A binder for the class 10 pathogenesis-related protein of Senna tora faced a mixed chemical problem at this site. The surface consists largely of β-strands on which acidic and basic side chains lie among a few aliphatic ones, with a glycine-containing loop alongside. A helical partner had to accommodate these charges while fitting closely enough to exclude water. All structures and binding outcomes described here came from computation, and none was measured.

Target sequence: MGVLTFEKEYTSSVPRDKLFNFLTKDYYQLLPKVAKPIHSVEHVGGSLHKINHVSDGERDSMLQKVEAIDEKNYRYKWSIEKGSDFPKNVEKKSFDTTLYEGPNGGSVAKITASYFYKGDIPPTQQEIQSGEDKGNALFKDIESYLTQTN

Starting minibinder, 84 residues: MELSFRERLRRAAEEARSKDLEEAIEALVDAYLRLLREGDEDAAKDIYLALEAALERLFRRAGVSKEERFERQEEVDKAIAESQ

Co-folded model of the target and the binder:
Amino acid sequence: MGVLTFEKEYTSSVPRDKLFNFLTKDYYQLLPKVAKPIHSVEHVGGSLHKINHVSDGERDSMLQKVEAIDEKNYRYKWSIEKGSDFPKNVEKKSFDTTLYEGPNGGSVAKITASYFYKGDIPPTQQEIQSGEDKGNALFKDIESYLTQTN
Amino acid sequence: MELSFRERLRRAAEEARSKDLEEAIEALVDAYLRLLREGDEDAAKDIYLALEAALERLFRRAGVSKEERFERQEEVDKAIAESQ
């Protein structure tokens, strides 16, 4: 069992409190409105949510788990426990996010991403990039939604 | 669990001639809900994944189309959420 870990950063015009509140309180209820490929989200118990979406023109689903929320420190941790776009040997992705105040009243999201894979073969650079591009697109959708609402 | 879910499960099992799979799925649902009540969410997650796979197998054996299998999985998810 191997793990591939890397850090990434997003800068946003959305104020830190607004972004954090959306990510930790409204995310699963509003996702279908925010991200066009997502058709529905079901709370399947405890910290688990089932996301039904379209990937490459086909219906698919993923299971997400909320791991921890630390409101005082603007930190939240979550995972994708099963996903349609996983590289072949990847069985889990986890994300540890901390939000900071950013320029001009906005925010900076610092994210540590971890890909957990079976065997000795890590995911390819292309396989990682495709999933990362979809994550980037989702962040832009979230930002667009939040800049259009109070 | 609502009667509609159990009847849909029974019908799918009859179509698939898979009574044993129906019994396994019912046991997985019961285990999942018990683990959630006990707060063992890591174990609950593992059982949920097994349940999802078992349902997918049942629906495939019953000849259910791919698109309809997603809809039936969503119905199960809603029924589980309502039973909490």

The starting design met the target through helices 2, 3 and 4. Each candidate was made from, and compared with, the best design up to that point, called the reference.

## Candidate 1

With K45W+F70Q, predicted binding came out far weaker than for the reference. In binder helix 3, K45 had lain against target L48 and formed a salt bridge with target E81, while F70 in helix 4 had covered target R59 and D60. The candidate could not be placed reliably. Added bulk at the first position or lost aromatic surface at the second may have been responsible.

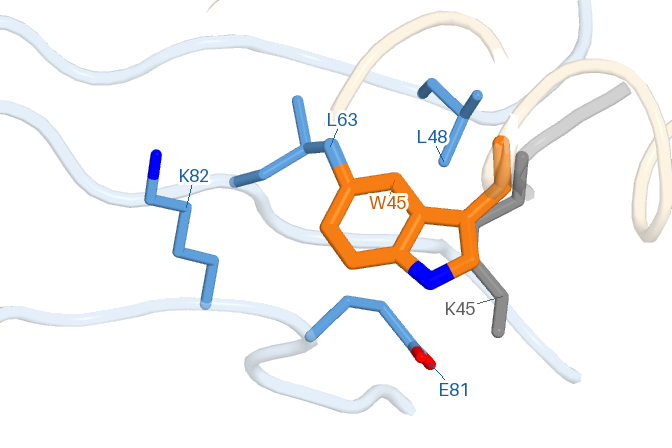
K45W near target L48, L63, E81 and K82, with the old side chain in gray, the new one in orange and target residues in blue. In every panel, a dashed line is a polar contact in that particular model; only those that persist from model to model count as bonds in the text.

## Candidate 2

Introducing E41S+K45I+K66M+F70W was predicted to weaken binding greatly. Binder S41 exchanged the glutamate's hold on target G46 and S47 for a hydrogen bond to target K65. The uncharged I45 and M66 gave up salt bridges to target E81 and E58, respectively. Binder W70 rested on target H39, N52 and R59 and hydrogen-bonded to N52, but this apparently did not offset the losses, which included the hydrogen bond from binder Y48 to target K50.

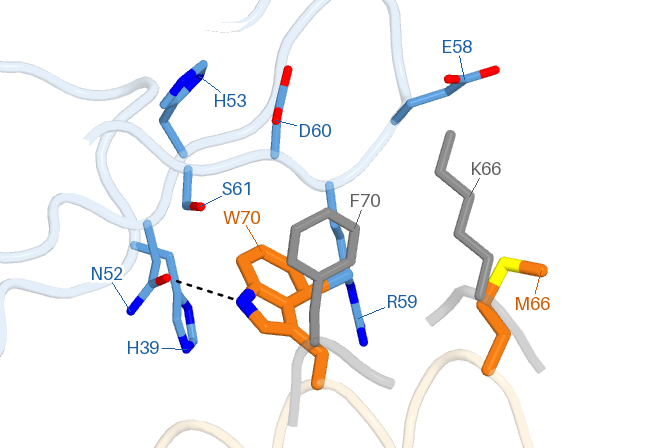
F70W and K66M with target H39, N52, H53, E58, R59, D60 and S61.

## Candidate 3

D77Y gave a much worse predicted binder. The aspartate in helix 4 had sat against target E42 and V44 and paired with target K50, and with tyrosine no dependable complex emerged. The position probably suited a short anion better than a large neutral ring.

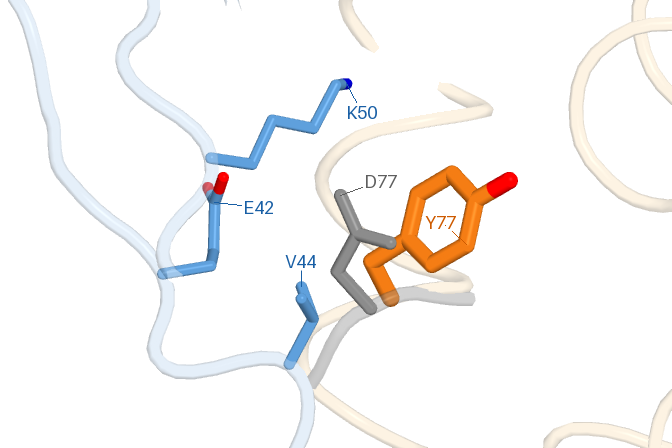
D77Y beside target E42, V44 and K50.

## Candidate 4

When E71W was introduced into the reference, predicted binding declined. In helix 4, a salt bridge to target R59 gave way to packing against target H39 and R59, and binder Y32 lost touch with target L48. An indole can stack on arginine, but here that seemed a poor exchange for the charge pair.

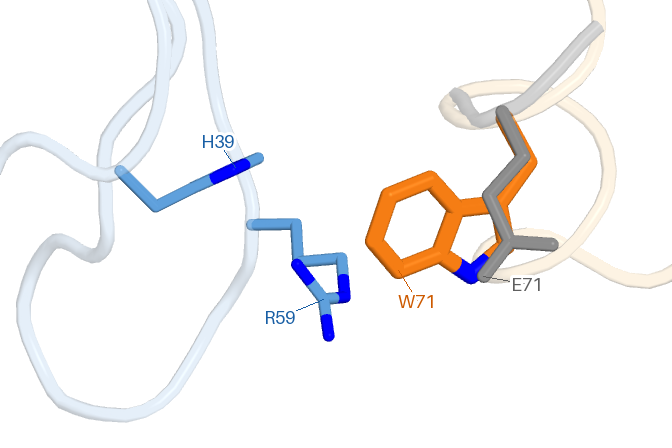
E71W beside target H39 and R59.

## Candidate 5

The Y32T+L36V+E74D+Q84R changes severely compromised predicted affinity. In binder helix 2, Y32 had hydrogen-bonded to the backbone of target V44 and contacted V44 and L48, while L36 had rested on target G45. Binder E74 had reached target S40 and R59, and the terminal Q84 had only grazed the target. Shortening several contacting side chains together may explain why no credible binding position was found, but their effects could not be separated.

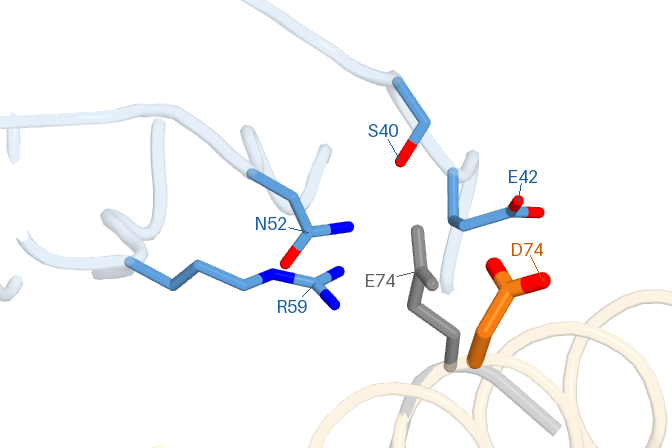
E74D with target S40, E42, N52 and R59, the variant superimposed on the earlier design's pose.

## Candidate 6

With K45A+Q73K, modelled binding came out stronger, and this candidate became the reference. Alanine surrendered the salt bridge to target E81 and settled against target G45 and L48. The binder shifted, so that its E41 hydrogen-bonded to the backbone of target G46, while its Y32 and L36 left target L48 and G45. In helix 4, K73 replaced a glutamine with no lasting contact and lay near the like charge of target K82. A closer fit around the methyl group was a plausible explanation, although neither change was tested alone.

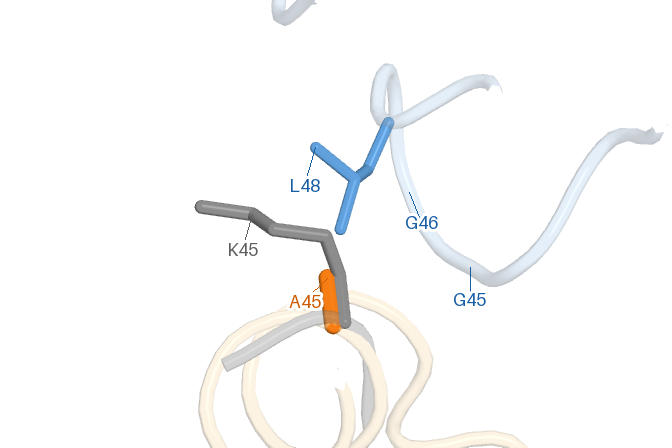
K45A with target G45, G46 and L48, the old binder superimposed on the new pose.

## Candidate 7

Introducing A62G was predicted to improve binding, and the change was carried forward. Neither alanine nor glycine at this position, late in helix 3, made a persistent contact with the target. Glycine permits a wider range of backbone angles, but the contacts did not explain the gain.

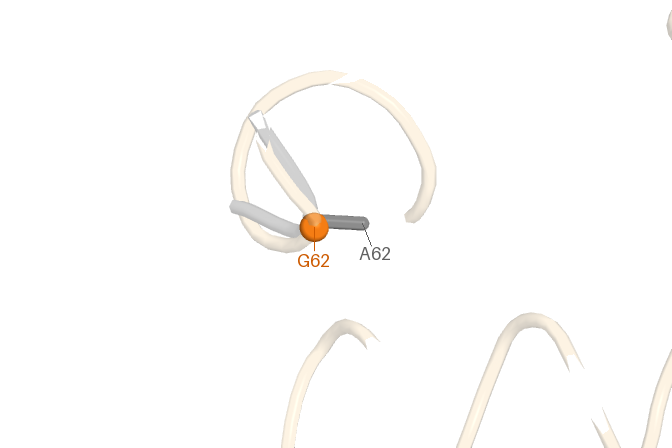
A62G, with no target residue close enough to be drawn.

## Candidate 8

E71D left predicted binding about the same, and the reference stood. Aspartate preserved the salt bridge to target R59, although binder K66 lost its packing on target D60. Together with E71W, this suggested that charge mattered more than reach at this position in these designs.

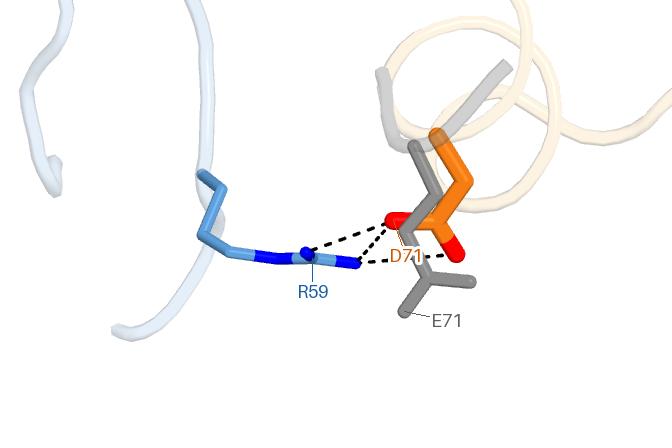
E71D beside target R59.

## Candidate 9

When A45N was introduced, predicted binding fell sharply. The asparagine hydrogen-bonded to target G46 and S47 and still touched target L48. However, binder Y32 moved from target V44 to G45, and binder E41 lost its backbone hydrogen bond with target G46. The new polar contacts thus appeared to displace existing ones, consistent with limited room beside the target loop.

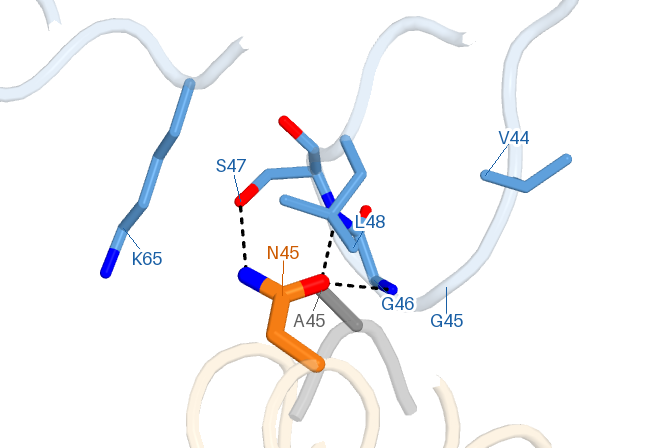
A45N among target V44, G45, G46, S47, L48 and K65.

## Candidate 10

The D20E+E74I+I80L+E82R changes boosted predicted affinity, and all were adopted into the reference. Binder E74, in helix 4, had by now paired with target K50 while lying close to the like-charged target E42. Isoleucine instead packed against target E42 and N52, plausibly replacing repulsion with a snug nonpolar contact. Binder L80 only brushed target V44, and E20 and R82 made no regular contact. The binder also shifted, returning its Y32 to target L48 and its L36 to target G45. Position 74 was the likeliest contributor, but it had not changed alone.

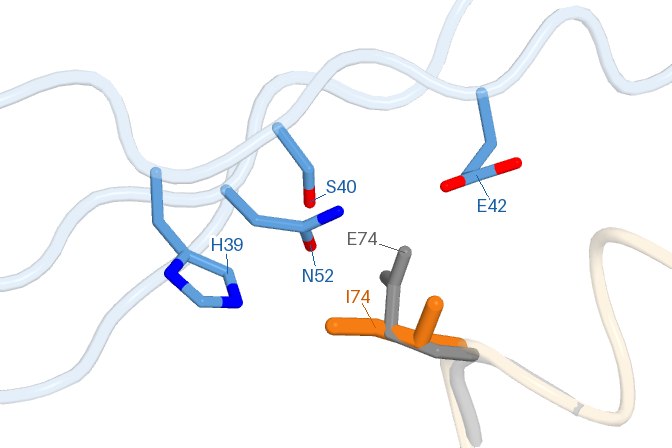
E74I with target H39, S40, E42 and N52, the old binder superimposed on the new pose.

## Candidate 11

With E41S+A44W+A45F+K78H, predicted binding came out far weaker, and the complex could not be modelled with confidence. Binder A44 and A45 had both faced target L48, so aromatic rings there probably crowded the interface. The candidate also removed the glutamate that had hydrogen-bonded to target S47 and the lysine that had lain against target E42, either of which could have contributed.

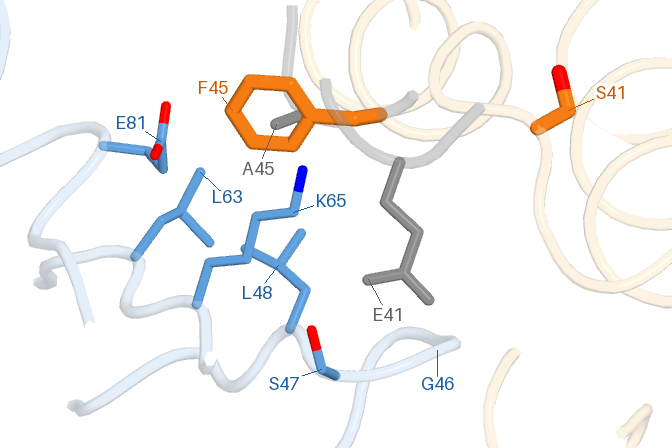
A45F and E41S with target G46, S47, L48, L63, K65 and E81.

## Candidate 12

Introducing E41S+Y48Q+L49V+L80M was predicted to weaken binding substantially. In binder helix 3, Y48 had spanned target V44, K50 and L63 and hydrogen-bonded to K50, while L49 had covered target L63, E81 and K82. Glutamine and valine offered less nonpolar surface to this central patch, which may explain why the binder's placement became uncertain. The loop-contacting E41 and the peripheral L80 had been replaced too, so no single cause could be assigned.

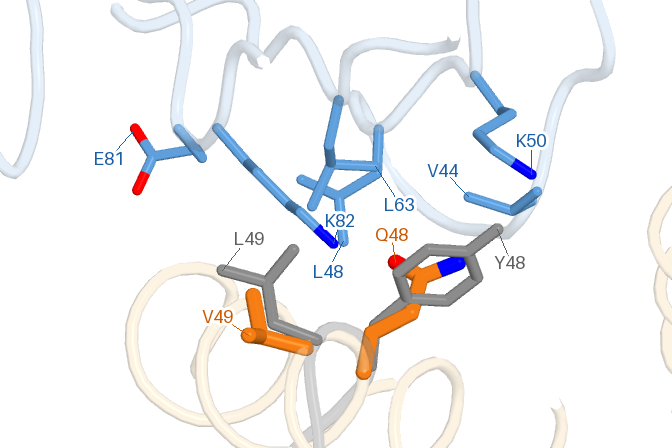
Y48Q and L49V with target V44, L48, K50, L63, E81 and K82, the variant superimposed on the earlier design's pose.

## Candidate 13

E56D gave a worse predicted binder. Neither acid at this helix 3 position contacted the target consistently, yet the binder shifted. Its Y32 and L36 left target L48 and G45, while its E41 hydrogen-bonded to the backbone of target G46. Aspartate favors helices less than glutamate does, so the effect may have been indirect.

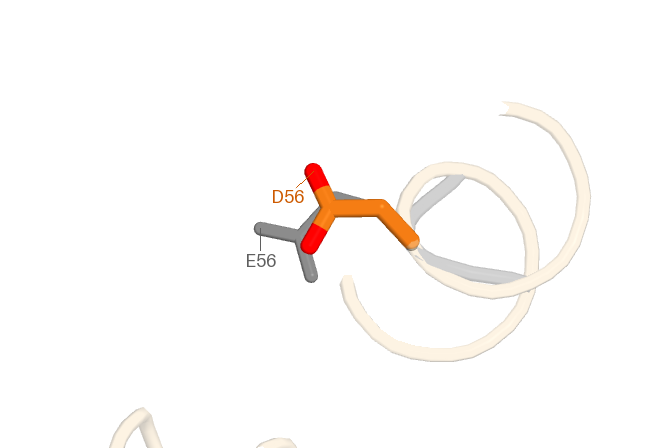
E56D, the old binder superimposed on the new pose, with no target residue close enough to be drawn.

## Candidate 14

When A16G+Y32L was introduced, predicted binding held steady, and the reference was retained. Position 16, in helix 1, made no stable target contact with either residue. Leucine at 32 relinquished the tyrosine's hydrogen bond and packing around target V44 and L48, while binder E41 and F70 gained packing on target S47 and D60, respectively. The tyrosine therefore seemed dispensable in this setting.

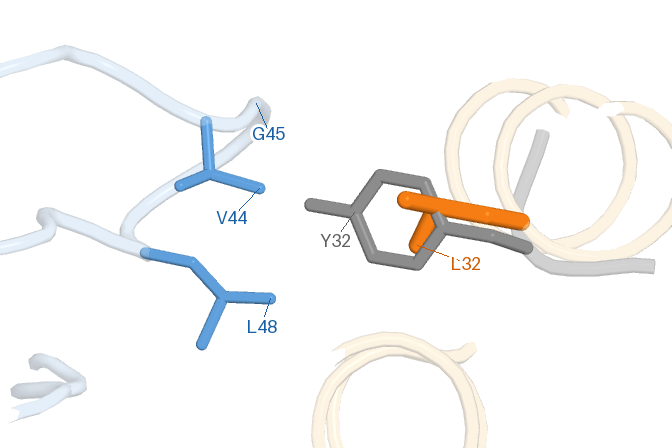
Y32L near target V44, G45 and L48.

## Candidate 15

The I74V change compromised predicted affinity. Shorter by one carbon, valine only skimmed target S40, E42 and N52, whereas isoleucine had packed against the latter two. Salt bridges from binder E52 to target K82 and from binder K66 to target E58 also disappeared. Valine is just as uncharged as isoleucine, so filling the space appeared to matter in its own right.

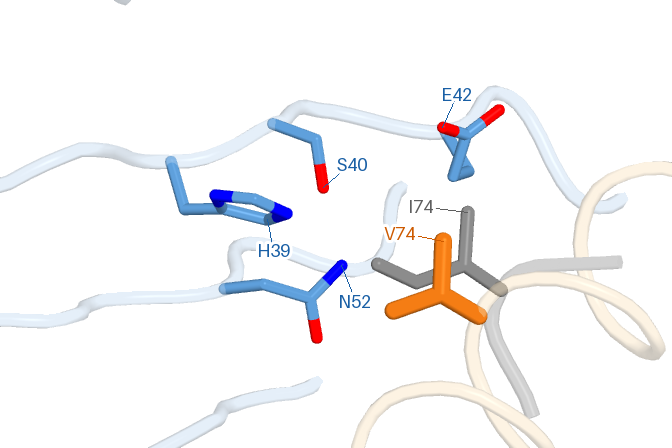
I74V beside target H39, S40, E42 and N52.

## Candidate 16

With S4P+E71D, modelled binding came out weaker. Binder E71 now only grazed target H39, and aspartate restored a salt bridge to target R59. The proline in helix 1 made no lasting target contact, but the binder shifted as in candidate 13. Since E71D had been neutral in an earlier reference, backbone restriction by proline was a possible cause, though the altered background left this open.

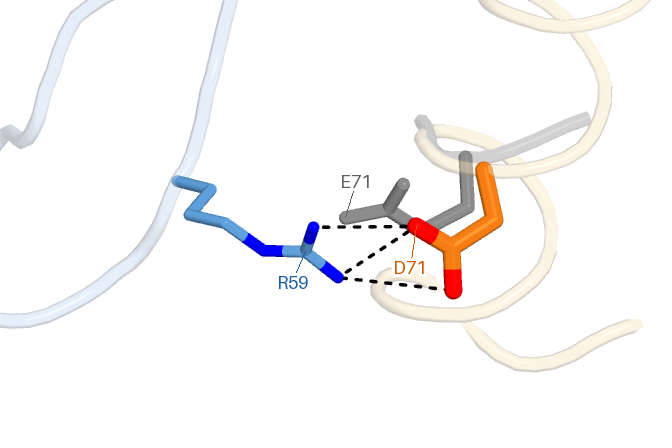
E71D beside target R59, the old binder superimposed on the new pose.

## Candidate 17

Introducing E14R was predicted to weaken binding greatly. Neither side chain at this helix 1 position engaged the target steadily, and the binder's Y32 and L36 again slipped from target L48 and G45. The charge reversal may have disturbed the binder's own electrostatics, but the contacts did not account for so large a loss.

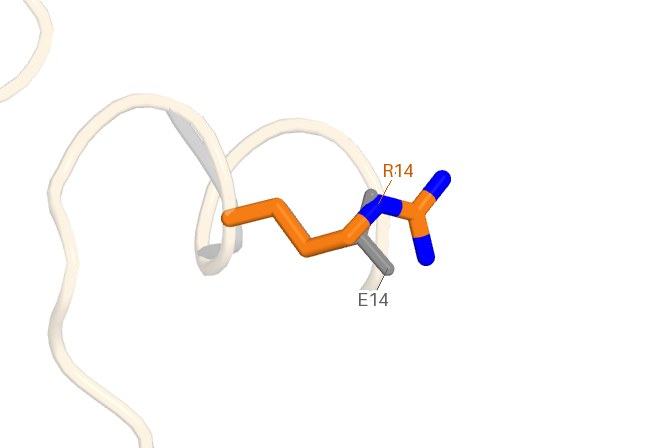
E14R, the old binder superimposed on the new pose, with no target residue close enough to be drawn.

## The resulting design and the needs of the site

Candidate 10 was the best design overall, carrying D20E+K45A+A62G+Q73K+E74I+I80L+E82R. Its interface was modelled with confidence, and its predicted binding was far stronger than that of the starting design.

Final sequence: MELSFRERLRRAAEEARSKELEEAIEALVDAYLRLLREGDEDAAADIYLALEAALERLFRRGGVSKEERFERKIEVDKALARSQ

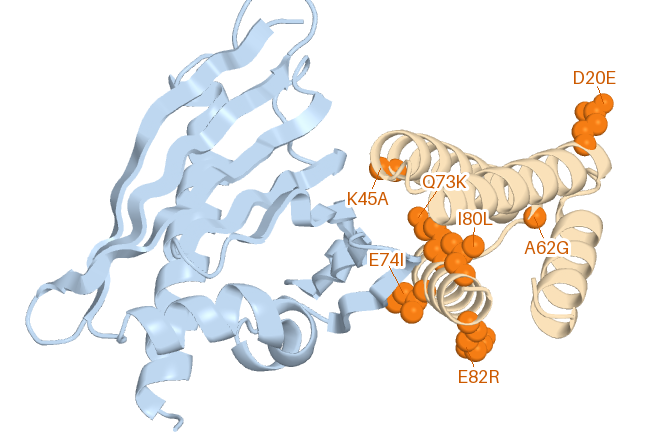
The whole final complex, with the target in pale blue, the binder in pale orange and side chains that differ from the start as orange spheres.

The predictions favored a small side chain, alanine, at binder position 45 against target L48, and an aliphatic one with the reach of isoleucine at position 74 against target E42 and N52. The best design also kept large nonpolar surfaces: binder Y48 and L49 over target L63 and its neighbors, and binder F70 over target H39, N52, V54 and R59. These were replaced only alongside other changes, so their individual importance remained an inference.

Complementary polar groups surrounded this packing. A short acid at binder position 77 suited target K50, and binder E41 hydrogen-bonded to target S47. Binder D42 paired with target K65, binder E52 with target K50 and K82, binder K66 with target E58, and binder E67 with target R59. Position 32 tolerated leucine, and position 71 tolerated either acid when changed alone.

The predictions disfavored aromatic replacements at binder positions 71 and 77, asparagine at 45, valine at 74, and the combinations that put bulk at 44 or 45 or trimmed 48 and 49. They also argued against treating positions away from the interface as free to vary, as E14R and E56D showed. Overall, they favored side chains sized to the available space over those that merely added bulk or hydrogen bonds.